Q: A tyrosine stands amid leucines and phenylalanines at this site on the death domain of human tumor necrosis factor receptor superfamily member 10A.

The target sequence is: MLFFDKFANIVPFDSWDQLMRQLDLTKNEIDVVRAGTAGPGDALYAMLMKWVNKTGRNASIHTLLDALERMEERHAREKIQDLL

The starting design, a 93-residue minibinder, is: SPSSRRAALLAMESLVSAVANGGPIDASAVKSLSRSEQRLALLFAAYAVHKKIRSLSEEEARRIIREKRDRVVKFARKNGIDSLSEDARDIFN

How do the two fit together?

A: That tyrosine is the target's Tyr45. The binder's first helix lies against it and the target's Leu2, Phe3 and Phe4. The binder's third helix covers a hydrophobic stretch that includes target Leu48, Val52 and Ile61, and reaches the loop around target Arg57. All structures and binding effects here, however plausible, are computed rather than measured. Each round alters the parent sequence, meaning the best design so far.

Q: Would E13M, in the first helix, be predicted to bind less well than the starting design?

A: Yes, it is predicted to bind less well. Binder Glu13 touches target Leu2 and Phe3 and hydrogen-bonds to the Phe3 backbone. Methionine lacks the carboxylate for that bond, which may be the cost, but the variant cannot be placed reliably enough to tell.

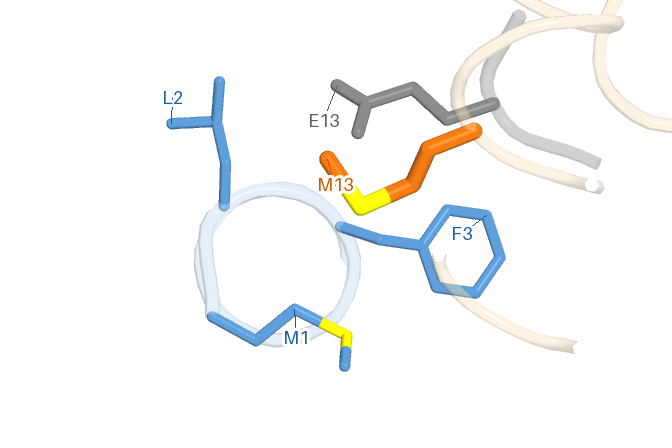
E13M beside target Met1, Leu2 and Phe3, with the old side chain gray, the new one orange and target residues blue. The close-ups each come from a single predicted structure, whose polar contacts are dashed; some don't hold up in repeat predictions, and the text doesn't count them.

Q: What is the expected outcome of Y47L, in the third helix?

A: Predicted binding improves, and this becomes the parent sequence. Binder Tyr47 rests on target Leu65 and Leu68 and hydrogen-bonds to Glu72. Leucine keeps Leu68 and picks up target Phe7, while binder His50 gains contact with target Ile61. A compact hydrophobic side chain seems to suit this patch well enough to outweigh the lost bond.

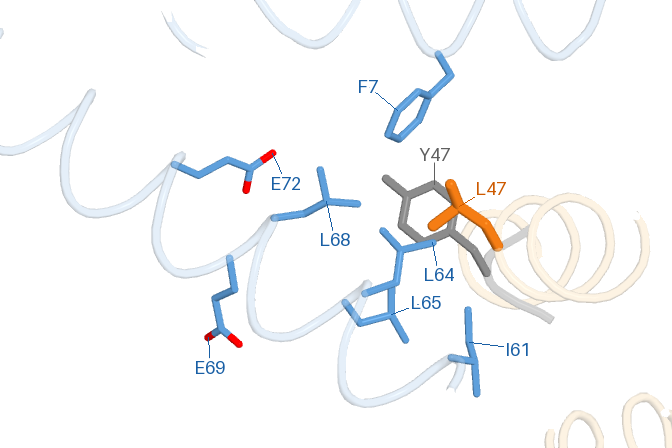
Y47L among target residues including Phe7, Leu65, Leu68 and Glu72.

Q: Should E13D be considered a predicted gain-of-binding substitution?

A: Yes, it gains predicted binding and joins Leu47 in the parent sequence. In the Leu47 design, binder Glu13 touches target Leu2 but no longer bonds to the Phe3 backbone. Aspartate does both. Being one carbon shorter, it plausibly holds the same charge at a better distance from that backbone.

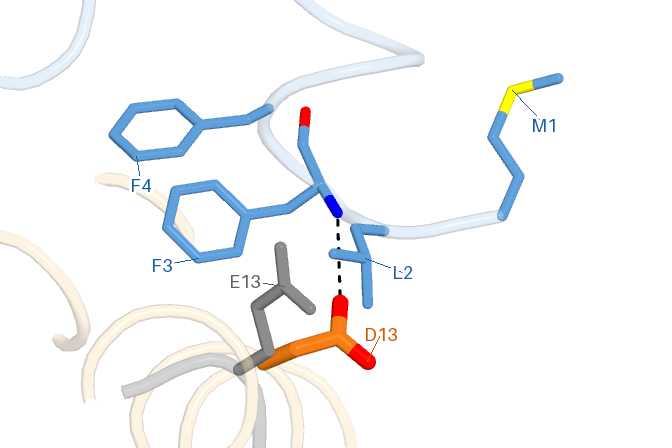
E13D with target Met1, Leu2, Phe3 and Phe4.

Q: Does H50K, in the third helix, retain, exceed or fall short of the parent sequence's modelled binding?

A: It falls far short in the predictions. Binder His50 lies against target Ile61 and Leu65, whereas lysine keeps only Ile61. Binder Leu47 also loses target Phe7 and Leu68, and binder Val16 loses target Phe3. New contacts, including a salt bridge from binder Arg6 to target Asp5, do not compensate. A flexible, charged chain probably covers this nonpolar surface less well than a ring.

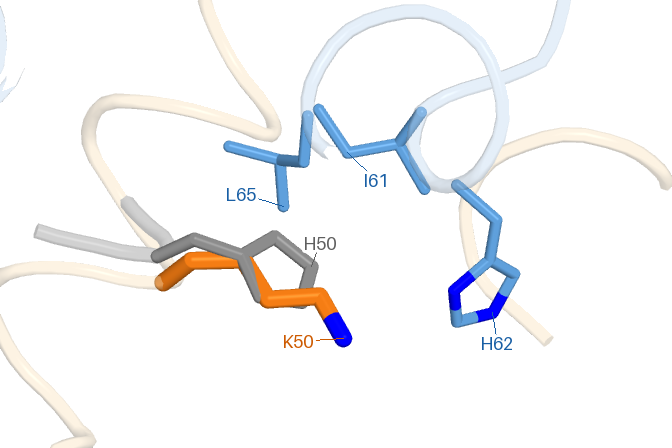
H50K near target Ile61, His62 and Leu65.

Q: True or false: R39W, also in the third helix, is expected to favor binding.

A: False; it is predicted to disfavor binding. Binder Arg39 lies along target Val52 and Arg57 and hydrogen-bonds to the backbone of Gly56, Arg57 and Ala59. Tryptophan preserves the packing but only the Ala59 bond, and binder Asp13 loses its bond to target Phe3. The first helix gains other contacts, but a single ring NH seems a poor replacement for arginine's several donors.

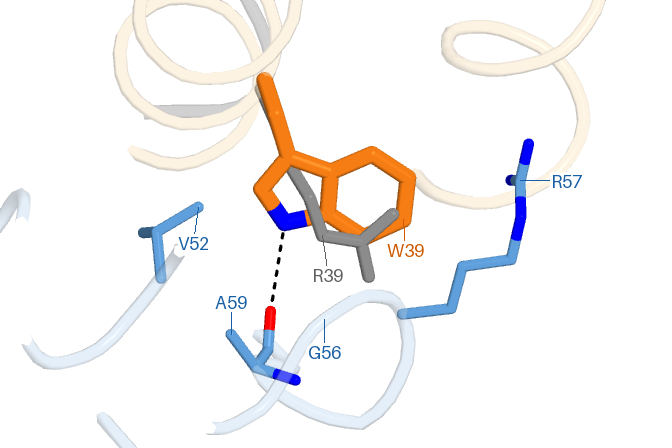
R39W with target Val52, Gly56, Arg57 and Ala59.

Q: Is weaker binding expected from L40W, next along the helix?

A: Yes, much weaker binding is predicted. Binder Leu40 sits at the heart of the interface, against target Leu48, Met49 and Val52. The tryptophan variant has no dependable modelled arrangement, so its contacts are unknown. A reasonable inference is that the double ring is too bulky for this space.

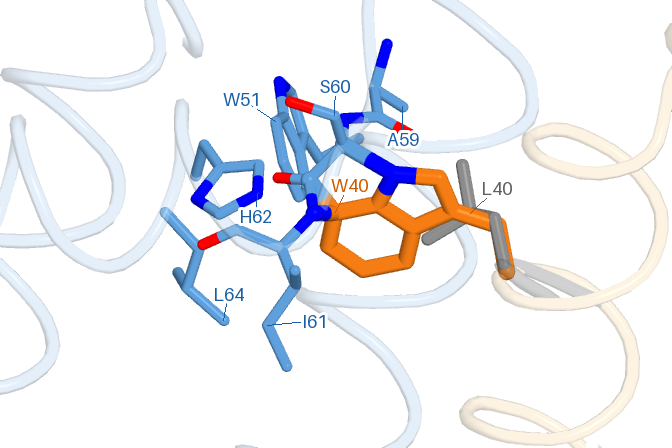
L40W, with the old binder laid onto the new pose, near target residues including Trp51, Ile61 and Leu64.

Q: Would D90E, in the fifth helix, be expected to bind less well than the parent sequence?

A: Yes, though the predicted loss is slight. Binder Asp90 forms a salt bridge with target Arg57, which glutamate keeps while adding some packing there. Elsewhere, binder Leu47 loses target Leu65. These contacts do not clearly explain the small decline.

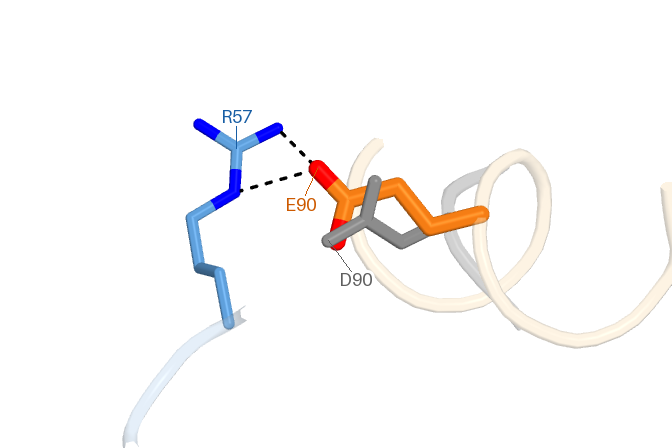
D90E beside target Arg57.

Q: What is expected of R6I, in the first helix?

A: Binding is predicted to be impaired. Binder Arg6 only grazes target Leu2, and isoleucine makes no lasting target contact. However, binder Arg5, Leu10 and Phe44 lose their packing against target Asp42, Leu2 and Phe3, respectively. The effect may be indirect, through a shift in how the helices sit.

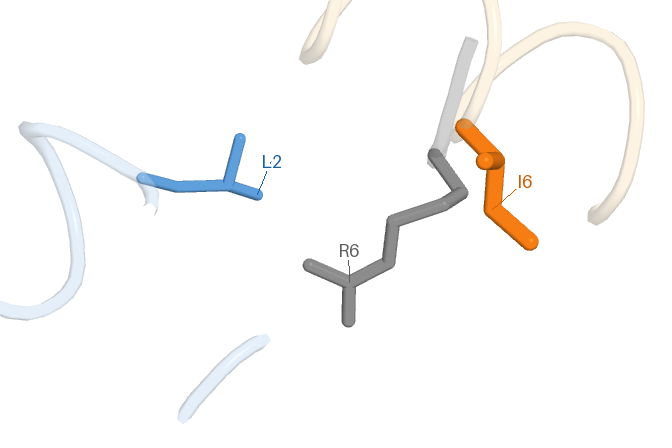
R6I near target Leu2.

Q: Does S36L, in the third helix, count as a predicted gain of binding?

A: No, the computed loss is large. Binder Ser36 hydrogen-bonds to target Asn53, which leucine can only lean against. Binder Glu37 also loses its bond to target Tyr45, and the salt bridge with target Asp42 passes from binder Arg5 to Arg6. This spot appears to suit a small hydrogen-bonding side chain.

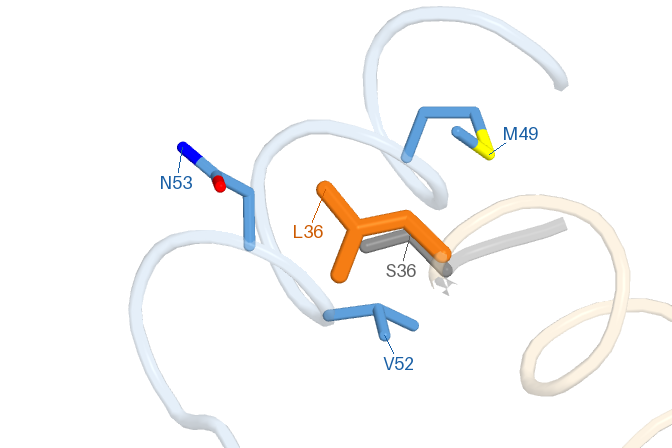
S36L with target Met49, Val52 and Asn53.

Q: Does V16Y, in the first helix, match, exceed or fall short of the parent sequence?

A: Its predicted binding falls short. Valine and tyrosine both touch target Phe3, so the larger ring finds no new partner. Meanwhile binder Leu40 loses target Met49, binder Leu47 loses target Phe7, and binder Asp90 trades its salt bridge with target Arg57 for simple contact. The added bulk may nudge the binder out of position.

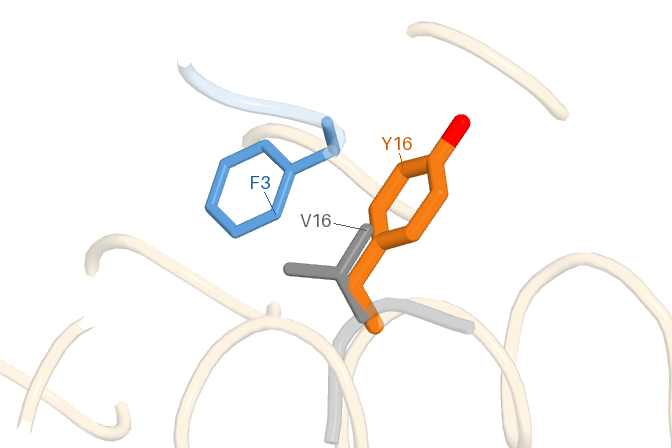
V16Y beside target Phe3.

Q: True or false: R39Q is predicted to favor binding.

A: False; modelled binding weakens. Glutamine still touches target Val52, but of arginine's backbone bonds it keeps only the one to target Gly56. Binder Leu40, Leu43 and Phe44 each lose some hydrophobic contact too. As with tryptophan, a reduced hold on the target loop is a likely cause.

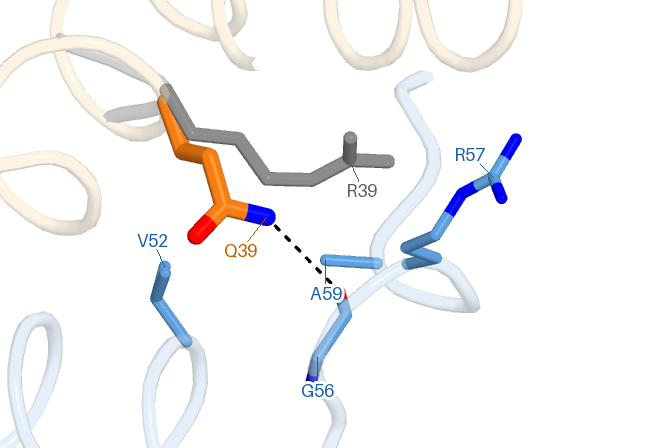
R39Q with target Val52, Gly56, Arg57 and Ala59.

Q: Is S36E/R39W expected to bind less well than the parent sequence?

A: Yes, weaker binding is predicted. Binder Glu36 touches target Val52 in place of serine's bond to Asn53. Binder Trp39 lies on target Val52, Arg57 and Ala59, again bonding only to Ala59, and binder Asp87 gains a salt bridge with target Arg57. Since R39W alone also fares worse, the loss cannot be assigned to Glu36.

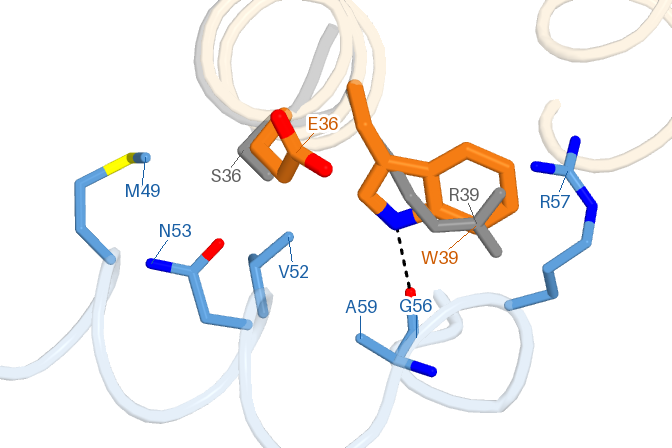
S36E/R39W among target residues including Val52, Asn53, Arg57 and Ala59.

Q: Would R39W/L47Y be predicted to bind the target less well?

A: Yes, that is the prediction. Binder Trp39 again keeps only the Ala59 bond to the target loop. Binder Tyr47 retains leucine's contacts with target Phe7, Leu65 and Leu68, loses Ile61, and adds Phe3 and Ile10. Touching more residues does not rescue the design, although this round does not isolate the tyrosine's effect.

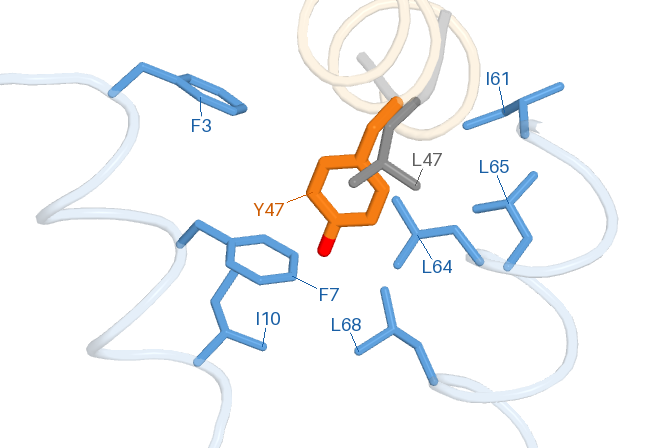
L47Y among target residues including Phe3, Phe7, Ile10, Leu65 and Leu68.

Q: What is the expected outcome of M12Q/R39W?

A: Predicted binding improves, and both substitutions are carried forward. In the first helix, binder Met12 rests against target Tyr45; glutamine keeps that contact and adds a hydrogen bond to it. Binder Trp39 packs and bonds as in the previous round. Binder Glu37 loses its own bond to Tyr45, and binder Leu47 loses target Leu68. Because R39W alone fares worse on the same parent sequence, the gain points to Gln12, perhaps through its new bond. M12Q is not tried alone, so whether tryptophan helps beside it is unknown.

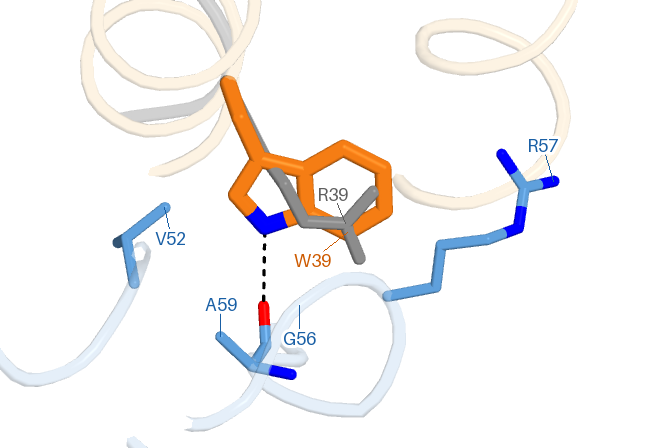
R39W beside target Val52, Gly56, Arg57 and Ala59.

Q: Which design is best overall?

A: The one carrying M12Q/E13D/R39W/Y47L. It is predicted to bind far better than the start, and its interface is modelled with confidence.

Its sequence is: SPSSRRAALLAQDSLVSAVANGGPIDASAVKSLSRSEQWLALLFAALAVHKKIRSLSEEEARRIIREKRDRVVKFARKNGIDSLSEDARDIFN

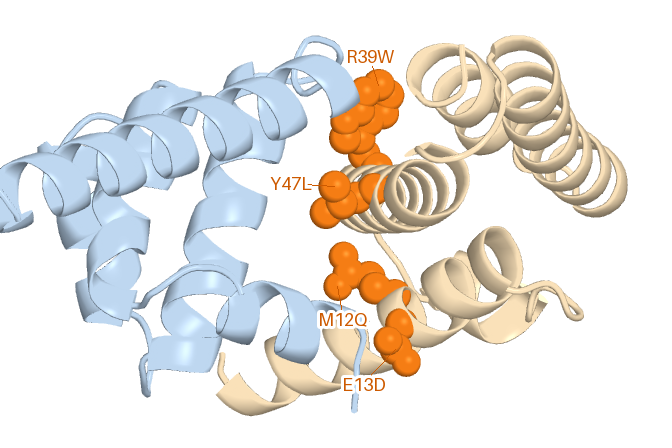
The whole final complex, with the target pale blue, the binder pale orange and the M12Q/E13D/R39W/Y47L side chains as orange spheres.

Q: What does this target want from a binder?

A: The predictions favor a hydrophobic core with well-placed polar groups around it. Binder Leu40, Leu43, Phe44 and Leu47 form that core over target Phe7, Leu48, Val52 and Ile61, with the binder's His50 ring at its edge. Binder Leu9, Leu10 and a compact Val16 cover the target's Leu2 to Phe4 stretch.

Among the binder's polar positions, they favor glutamine at 12 for target Tyr45, a short acid at 13 for the target's Phe3 backbone, serine at 36 for target Asn53 and, narrowly, aspartate at 90 for target Arg57. Binder position 39 should both pack against the target loop and bond to its backbone. Arginine beats both single replacements there, and tryptophan comes out ahead only alongside Gln12.

They disfavor bulky rings at binder positions 16 and 40, lysine at 50, and the hydrophobic replacements tried at 6, 13 and 36.